Engineer: The target is a winged helix-turn-helix transcriptional regulator from Bacteroidota. Its site combines an acidic stretch of helix and loop with a neighbouring hydrophobic patch between helices.

The target sequence is: MLTSKNPIDFRCSCAITSSLDILGDRWILVIIKQMLIEDVETFKDFLESPEAIATNVLTKRLKLLEEIGLITKSRRPGNNKTNYYHLTKEGLELTPVIVDLAIWSHDNLRTLNPTIGDYEELEHIKSNKAAYCQKLIKNYQEKLTPQ

The starting antibody Fv is: VH: QVQLPESGPRLVKPSETLSLTCSVSGESVTSSGASWTWIRQHPGKGLEWIGNIFYSLRTFYSPSLKTRLTISIDTSKNQFYLRLNSATAADTAVYYCARGRLRRKKYVPNSYALDVWGQGTTVTVSS VL: DIVMTQSPLSLPVTPGEPASISCRSSQSRPFLSYPLAVDWYLQKPGQSPQLLIYLDSDRASGVPDRFSGSGSGTYFTLKISRVEAEDVGVYYCMQNTRSSSTFGQGTKVEIK

A model of the two together, with the target as the first chain:
Amino acid sequence: MLTSKNPIDFRCSCAITSSLDILGDRWILVIIKQMLIEDVETFKDFLESPEAIATNVLTKRLKLLEEIGLITKSRRPGNNKTNYYHLTKEGLELTPVIVDLAIWSHDNLRTLNPTIGDYEELEHIKSNKAAYCQKLIKNYQEKLTPQ
Amino acid sequence: QVQLPESGPRLVKPSETLSLTCSVSGESVTSSGASWTWIRQHPGKGLEWIGNIFYSLRTFYSPSLKTRLTISIDTSKNQFYLRLNSATAADTAVYYCARGRLRRKKYVPNSYALDVWGQGTTVTVSS
Amino acid sequence: DIVMTQSPLSLPVTPGEPASISCRSSQSRPFLSYPLAVDWYLQKPGQSPQLLIYLDSDRASGVPDRFSGSGSGTYFTLKISRVEAEDVGVYYCMQNTRSSSTFGQGTKVEIK
């Protein structure tokens, strides 16, 4: 169950509208995808990603994500100056949402954006989506375990 | 002008650690958007990427070398280093250091293009 | 992980004629990952490699416009519109991401 120290101004009681009041900007789901898939952990990693997020936008979005409990930050032994950002359990629960957006985009947006690739494995992923999401989550959690 | 001379022992005994230094001049190793990369070339063969370290201290290694490999940076000396433990004859090669520079283009993901290379140093692993 | 396969491995040329080198990846990036981009490098005899093309098609500083790159997905091409004697050497493609990189095996270009 998510909590926030600051009140969030939701538009209505609709579940879909409420989710978009949090997730419905250009950056929140991109940030989550970058952490989940692209091994992005630090502020500089986000800035160097292809989507080219501006510094002030990234600062605000990471703060929101931390305040609502979708990410945490920590420091590693021997490096107490750099924050490492990681998805929480609740953040990882967005994995199926990310996968469904990607599937929908491949099926519906390639004529508008011809640079979206065609993936031979896509039909297998669609047929085994729950297992695919579990694999993404497991791979992420294994990377969090330092030796 | 950026230069990346490699230095270190030219002969390494089997089982010992292969250690190389890349001295960076004309640019700080802390430059934004830079990656610092090691590449090797076995006698008569092609190029092999070894790994890199970013100015943020993130490191990435070739899977085949990962268990033996350490890449590090010393900002005060403006140098970065390669350590390859448990050397064997298969590690005999010319070793290059290179600077990767972040490049962006719409519709194509970033790459860290290796736009400056050292002259290379030959390391022989032999008893 | 990704294997980059170049063709041909040896390319004898006559100066003034065009040349073309291909590079194929063993697979696209996994679903959800950023797609591949390719750099091209030239290693002239006795020299360190030098960057020619990055991000599939952009020429590095000082590289003549007779060099061009193209491609997407898993198939990429370097073309030299009119080969000159100074273009001899070994050409490498490279998929180059933040976290991993792979060179092709090289294409040796030499004068007939």

Analyst: All structures and binding outcomes here are computational estimates, and none has been measured. HC and LC mark the antibody's heavy and light chains, and residues without either label belong to the target. Numbering runs sequentially along each chain, with no antibody scheme. Each round is compared with the parent, the best design so far.

Engineer: What does LC p.Tyr34Glu, in CDR-L1, do?

Analyst: It makes the design far less likely to bind, by the model. LC Tyr34 lies against Glu38, Pro50 and Glu51 and hydrogen-bonds to Gln34 and Glu51, while its backbone bonds to Glu38. The variant has no reliable pose. Glutamate plausibly gives up the ring's packing and adds negative charge beside acidic residues. The parent stays.

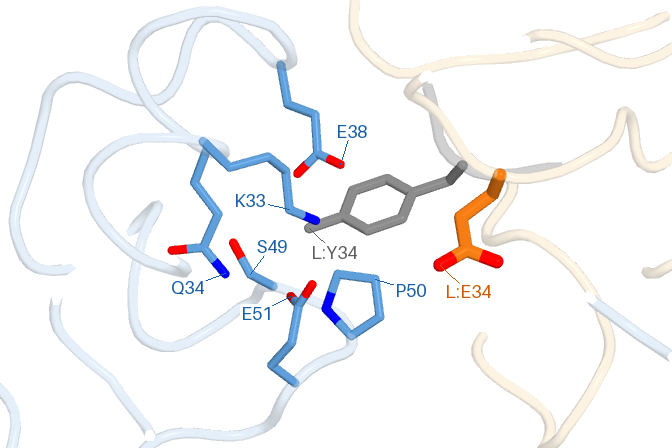
LC p.Tyr34Glu is shown with the old side chain gray, the new one orange and target residues, including Gln34, Glu38 and Glu51, blue. The close-ups each come from a single predicted structure, whose polar contacts are dashed; the text follows the consensus of the predictions, so the two can differ.

Engineer: How about LC p.Arg29Ile, in the same loop?

Analyst: It scores about level with the parent and is not kept. Arginine only grazes Tyr119, and isoleucine brushes Ile116, Gly117 and Tyr119. Nearby, LC Phe31 and LC Leu32 gain packing while LC Leu32 and LC Tyr34 lose hydrogen bonds. The position seems to contribute little in this parent.

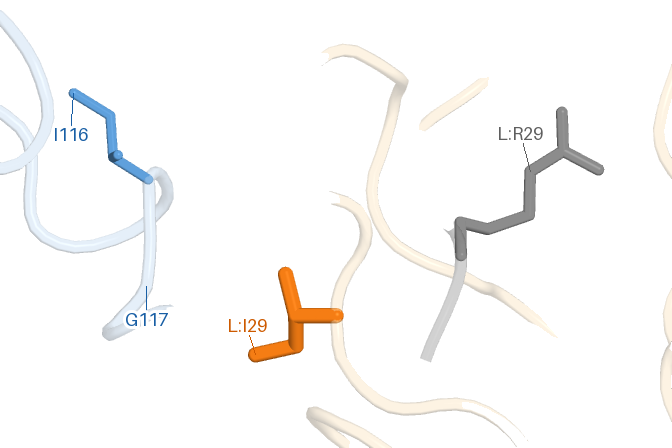
LC p.Arg29Ile appears near target Ile116 and Gly117, with the old binder overlaid on the new pose.

Engineer: And LC p.Leu32Phe?

Analyst: That scores far below the parent. Leucine rests on Ile37, and its backbone bonds to Lys33. Phenylalanine loses that bond but reaches further into the hydrophobic patch, adding Val99, Ala102, Tyr132 and Leu136. LC Tyr34 loses its bonds to Gln34 and Glu38. The previous round tolerates those same losses, so the contacts do not explain the drop.

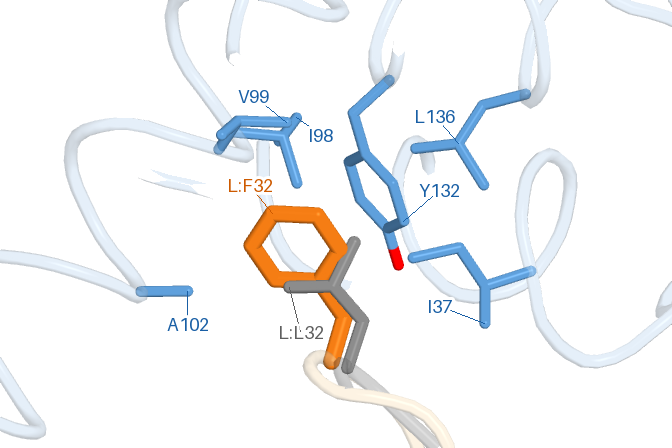
LC p.Leu32Phe is shown among target Ile37, Val99, Ala102, Tyr132 and Leu136.

Engineer: What happens with LC p.Tyr34Lys?

Analyst: The model rates binding as far less likely, and it cannot place the variant with confidence. Lysine might seem suited to Glu38 and Glu51, yet both charges fare badly here. I infer that tyrosine's shape and hydrogen bonding matter more than charge.

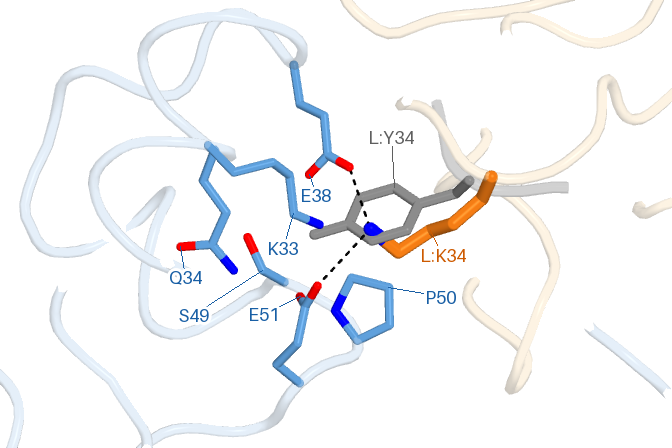
LC p.Tyr34Lys is shown beside target Gln34, Glu38, Pro50 and Glu51.

Engineer: This round pairs HC p.Pro109Gly with HC p.Tyr112Arg, both in CDR-H3. How does it fare?

Analyst: The pair scores below the parent. HC Pro109 skims Pro50 and HC Tyr112 hydrogen-bonds to Glu48, whereas neither new residue holds a lasting contact. HC Arg104 also loses its bond to the Ser49 backbone. The missing bonds may be the cost, but the replacements cannot be judged separately.

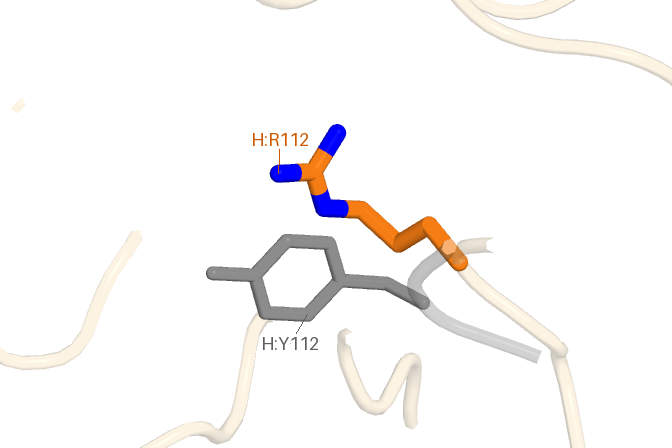
HC p.Tyr112Arg is shown with the old binder overlaid on the new pose and no target residue near enough to draw.

Engineer: What about HC p.Asn110Lys, also in CDR-H3?

Analyst: This variant is less likely to bind, by the model. Asparagine bonds to the Glu48 backbone and sits against Pro50. Lysine makes only glancing contact with Asp45, Glu48, Ser49 and Pro50, and LC Arg98 loses its bond to the Glu38 backbone. A short, well-placed amide apparently serves better than a long cation.

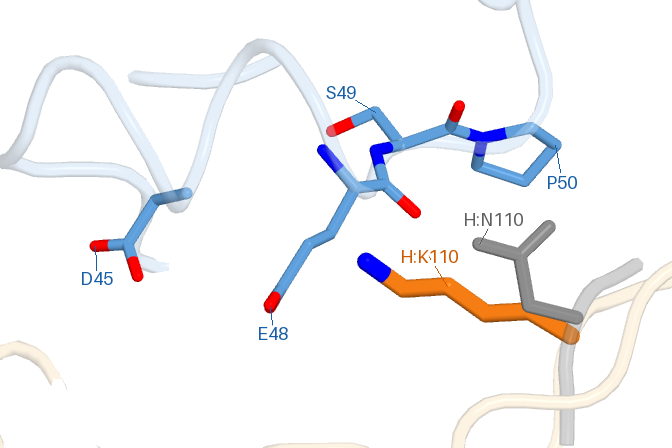
HC p.Asn110Lys is shown with target Asp45, Glu48, Ser49 and Pro50.

Engineer: And HC p.Leu102Arg in CDR-H3, together with LC p.Arg98Leu in CDR-L3?

Analyst: They score far below the parent. HC Leu102 leans on Glu48, while LC Arg98 forms a salt bridge with Asp45 and bonds to the backbones of Glu38 and Asp39. No dependable pose emerges for the variant. Removing an arginine so well matched to the acidic stretch is a plausible cause, though either replacement could be responsible.

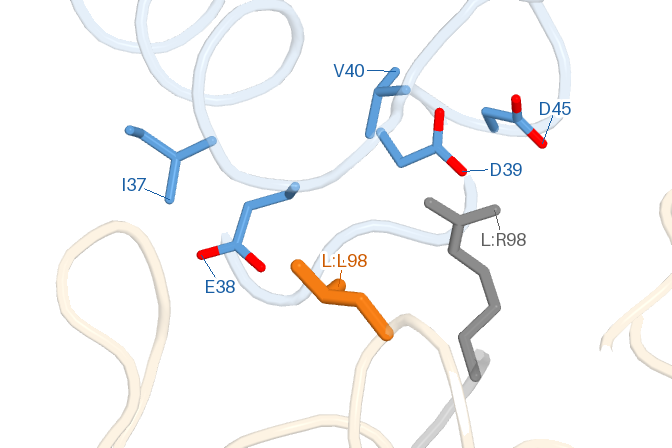
LC p.Arg98Leu appears near target Glu38, Asp39 and Asp45, with the variant overlaid on the parent's pose.

Engineer: How does HC p.Phe60Leu, in CDR-H2, compare?

Analyst: It comes in below the parent. Phenylalanine has only a faint contact with Asp39, and leucine keeps none. Nearby HC Arg58 loses its salt bridge with Glu41 and its bond to the Asp39 backbone, although CDR-L1 gains some contacts. The ring may help position that arginine.

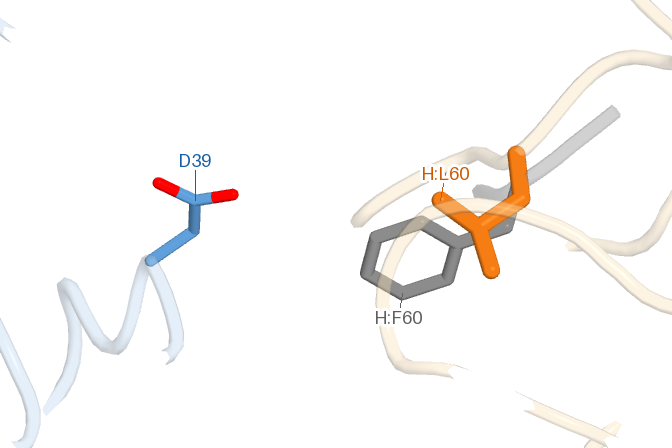
HC p.Phe60Leu is shown near target Asp39.

Engineer: What does LC p.Phe31Pro, in CDR-L1, do?

Analyst: It makes the design more likely to bind, by the model, and this becomes the parent. Phenylalanine nestles among Ala102, Ile103, His106, Tyr119, Leu122, Ile125 and Tyr132, while proline merely brushes Ile37, Tyr119 and Tyr132. The loop's other contacts shift too: LC Ser28 gains hydrogen bonds to Glu121 and LC Arg29 bonds to the Ile116 backbone, while LC Leu32 and LC Tyr34 lose some bonds. Proline restricts the backbone, so it may favor a loop shape worth more than the lost packing.

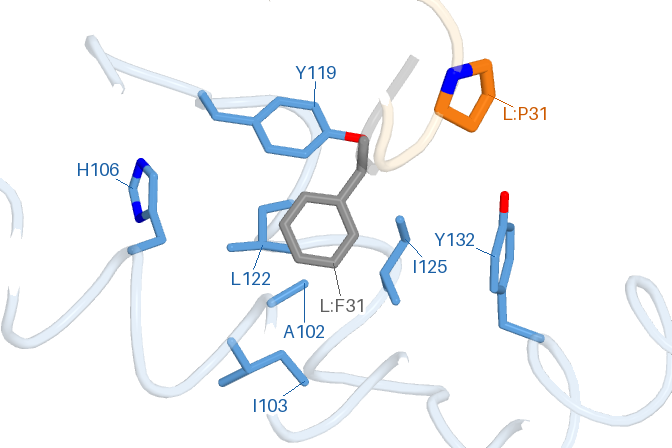
LC p.Phe31Pro is shown with target residues including Ala102, His106, Tyr119 and Tyr132.

Engineer: How about HC p.Tyr55Asn, in CDR-H2, with LC p.Leu32Ile?

Analyst: That pair falls far below the new parent. HC Tyr55 lies against Lys44 and Glu48 and bonds to the latter, but asparagine scarcely reaches Lys44. LC Leu32 now contacts Ile37, Ile125 and Tyr132, with a backbone bond to Tyr119. Isoleucine keeps only Ile37 of these, adding Val99 and Ala102, and LC Arg29 loses its bonds to the target backbone. With both regions disturbed, neither replacement takes the blame alone.

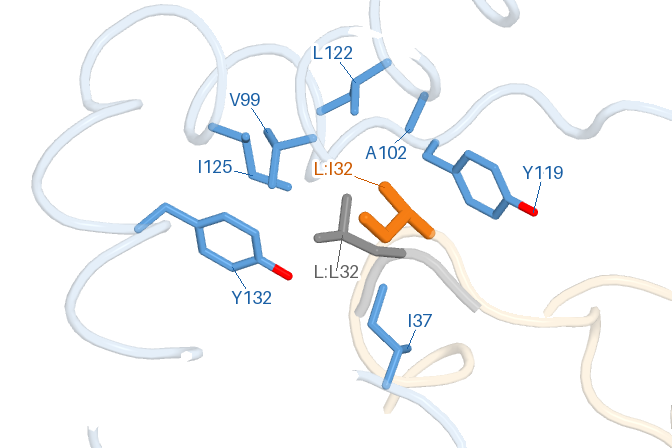
LC p.Leu32Ile is shown among target Ile37, Val99, Ala102, Ile125 and Tyr132.

Engineer: And LC p.Arg29Tyr?

Analyst: By the model, binding becomes far less likely. In this parent, arginine bonds to the Ile116 and Asp118 backbones and rests on Tyr119. Tyrosine still meets Tyr119 but bonds to the Gly117 backbone instead. LC Ser28 loses its backbone bond to Glu121, and HC Tyr55 lets go of Glu48. The arginine, replaceable by isoleucine earlier, seems to matter once LC Pro31 is present.

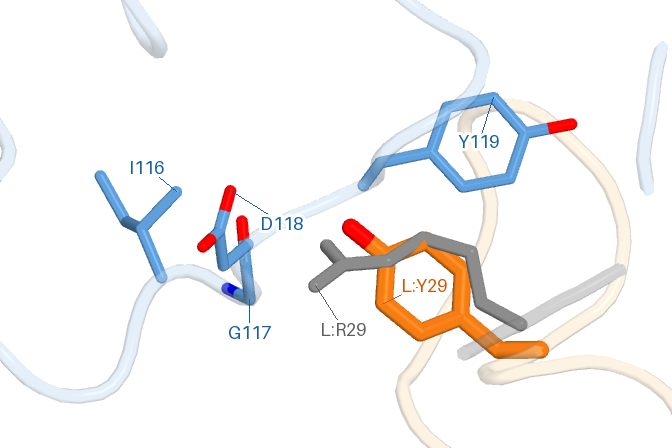
LC p.Arg29Tyr is shown beside target Ile116, Gly117, Asp118 and Tyr119.

Engineer: What happens with HC p.Arg104Tyr, in CDR-H3?

Analyst: It scores far below the parent. Arginine hydrogen-bonds to the backbones of Leu47, Glu48 and Ser49, whereas tyrosine just grazes Glu48. HC Gly33 and HC Tyr55 also lose their bonds to Glu48. Arginine can donate to several carbonyls at once, which a lone hydroxyl probably cannot replace.

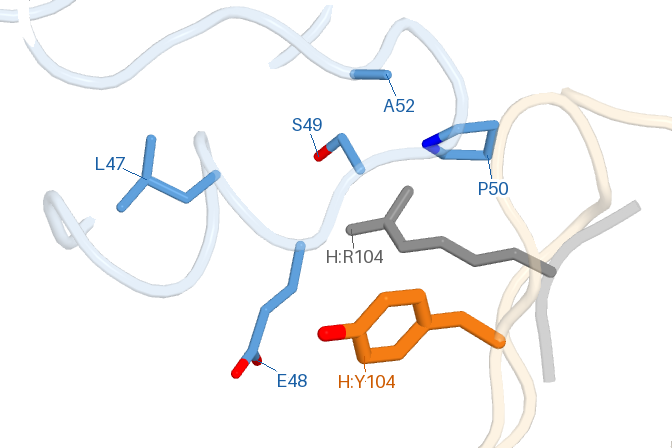
HC p.Arg104Tyr is shown with target Leu47, Glu48 and Ser49.

Engineer: This round combines HC p.Ser56Gly in CDR-H2 and LC p.Ser28Gly in CDR-L1. What is predicted?

Analyst: The combination is far less likely to bind, by the model. HC Ser56 has light contacts around Thr42 and Asn79, and glycine there makes a backbone bond to Asn79. The LC glycine loses serine's bonds to Glu121. HC Arg58 gains contacts, but HC Tyr55 comes away from Lys44 and Glu48. The glycines may loosen their loops, though their shares are unknown.

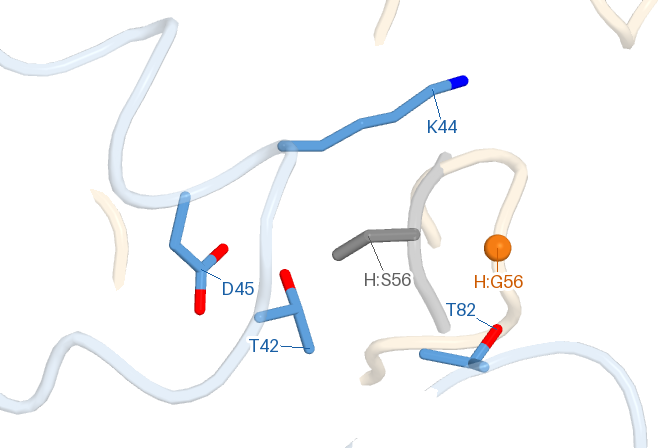
HC p.Ser56Gly is shown near target Thr42, Lys44, Asp45 and Thr82.

Engineer: How about HC p.Pro109Gly in CDR-H3 with LC p.Pro30Leu in CDR-L1?

Analyst: Together they score above the parent, and both are carried forward. The HC position has no stable contact before or after, and the LC leucine loses proline's slight touch on Tyr119. Elsewhere, HC Arg58 gains packing against Thr42 and a salt bridge with Asp45, while HC Arg104 loses its bond to the Glu48 backbone and LC Ser28 a bond to Glu121. The benefit is presumably indirect, through loop shape, and cannot be assigned to either replacement.

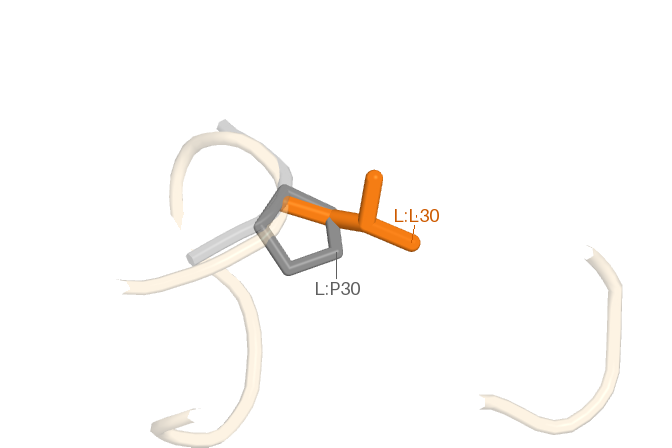
LC p.Pro30Leu is shown with no target residue near enough to draw.

Engineer: And HC p.Leu57Phe, in CDR-H2, with LC p.Tyr34Phe?

Analyst: This design lands far below the updated parent. The HC phenylalanine touches Asn79 more lightly than leucine does. The LC phenylalanine preserves packing against Glu38, Pro50 and Glu51 but lacks the hydroxyl for tyrosine's bonds to Lys33 and Glu51. HC Gly33 also loses its bond to Glu48. An important hydroxyl would fit every replacement of LC Tyr34, although this pair does not isolate it.

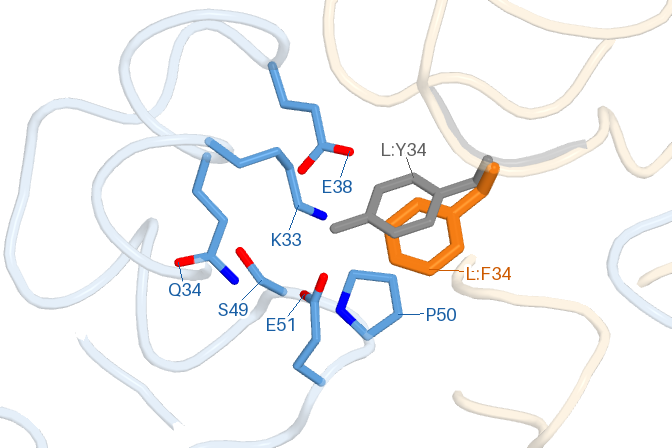
LC p.Tyr34Phe is shown beside target Lys33, Glu38, Pro50 and Glu51.

Engineer: What do HC p.Ser56Glu and LC p.Ser28Trp do together?

Analyst: They make binding far less likely, by the model. HC Ser56 sits against Thr42, while glutamate forms a salt bridge with Lys44 and contacts Thr82 and Tyr84. Tryptophan covers Gly117, Asp118 and Tyr119, a loop that LC Ser28 only skims. However, HC Arg104 loses its bond to the Ser49 backbone, and LC Arg29 its bond to the Asp118 backbone. The larger side chains may gain contacts at the expense of better ones.

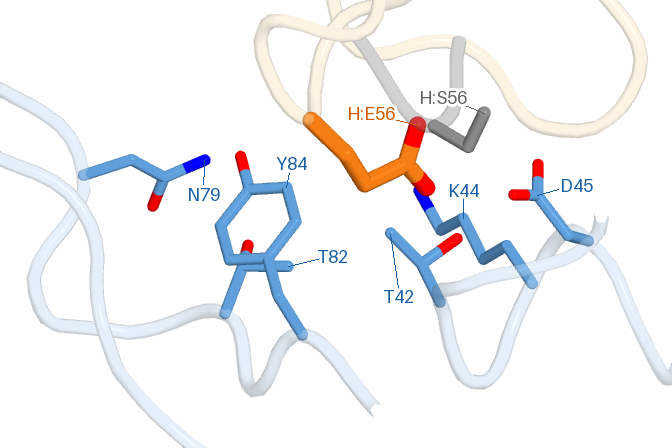
HC p.Ser56Glu is shown with target Thr42, Lys44, Thr82 and Tyr84.

Engineer: How does HC p.Tyr107Gly, in CDR-H3, fare with LC p.Arg29Tyr?

Analyst: The pair scores far below the parent. Glycine retains little of HC Tyr107's packing against Thr115. The LC tyrosine again trades backbone bonds at Ile116 and Asp118 for bonding at Gly117, and LC Leu32 loses its bond to Tyr119. Since LC p.Arg29Tyr is costly alone in an earlier parent, the glycine's effect remains uncertain.

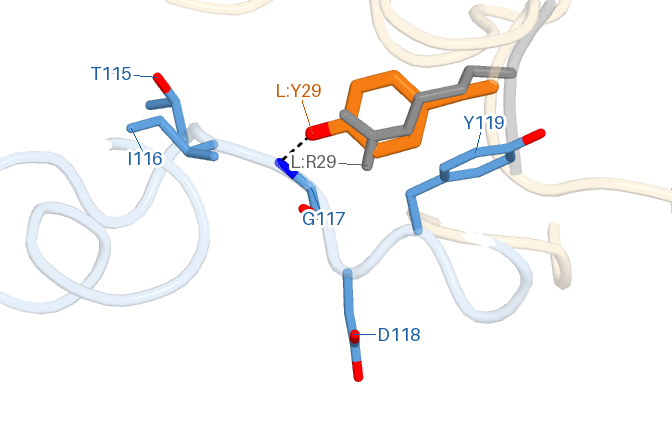
LC p.Arg29Tyr is shown along target Thr115 to Tyr119.

Engineer: Which design is best overall?

Analyst: The one carrying LC p.Phe31Pro, LC p.Pro30Leu and HC p.Pro109Gly. It scores far above the start, and its interface is predicted with confidence.

Its sequence is: VH: QVQLPESGPRLVKPSETLSLTCSVSGESVTSSGASWTWIRQHPGKGLEWIGNIFYSLRTFYSPSLKTRLTISIDTSKNQFYLRLNSATAADTAVYYCARGRLRRKKYVGNSYALDVWGQGTTVTVSS VL: DIVMTQSPLSLPVTPGEPASISCRSSQSRLPLSYPLAVDWYLQKPGQSPQLLIYLDSDRASGVPDRFSGSGSGTYFTLKISRVEAEDVGVYYCMQNTRSSSTFGQGTKVEIK

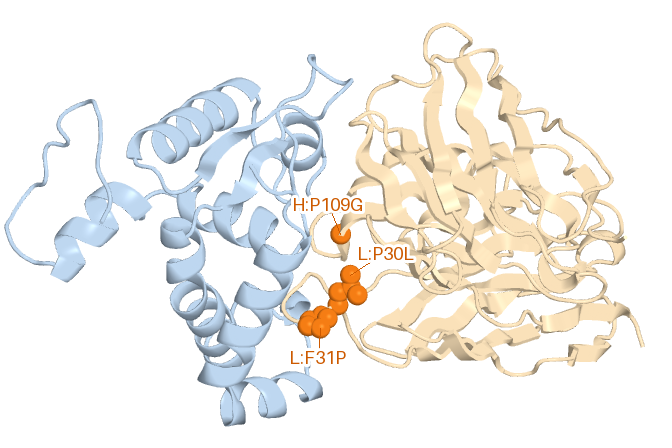
The final complex shows the target in pale blue and the binder in pale orange, with side chains that differ from the start as orange spheres.

Engineer: What does this target want from a binder?

Analyst: Along the acidic stretch, the predictions favor arginines at HC 58 and LC 98 for salt bridges, and at HC 104 for backbone hydrogen bonds. Around Glu48, they favor keeping the short amide of HC Asn110 and, on paired evidence only, HC Leu102 and HC Tyr112. HC Phe60 appears to give indirect support.

In CDR-L1, they favor tyrosine at LC 34 for packing and hydrogen bonding, leucine at LC 32 against the hydrophobic patch, and proline at LC 31, with arginine at LC 29 reaching the backbone of Ile116 and Asp118.

They disfavor either charge at LC 34, lysine at HC 110, phenylalanine at LC 32, and tyrosine in place of the arginines at LC 29 and HC 104. More packing is no guarantee of a better prediction: the gains come with residues that hardly touch the target and probably help their loops present the ones that do.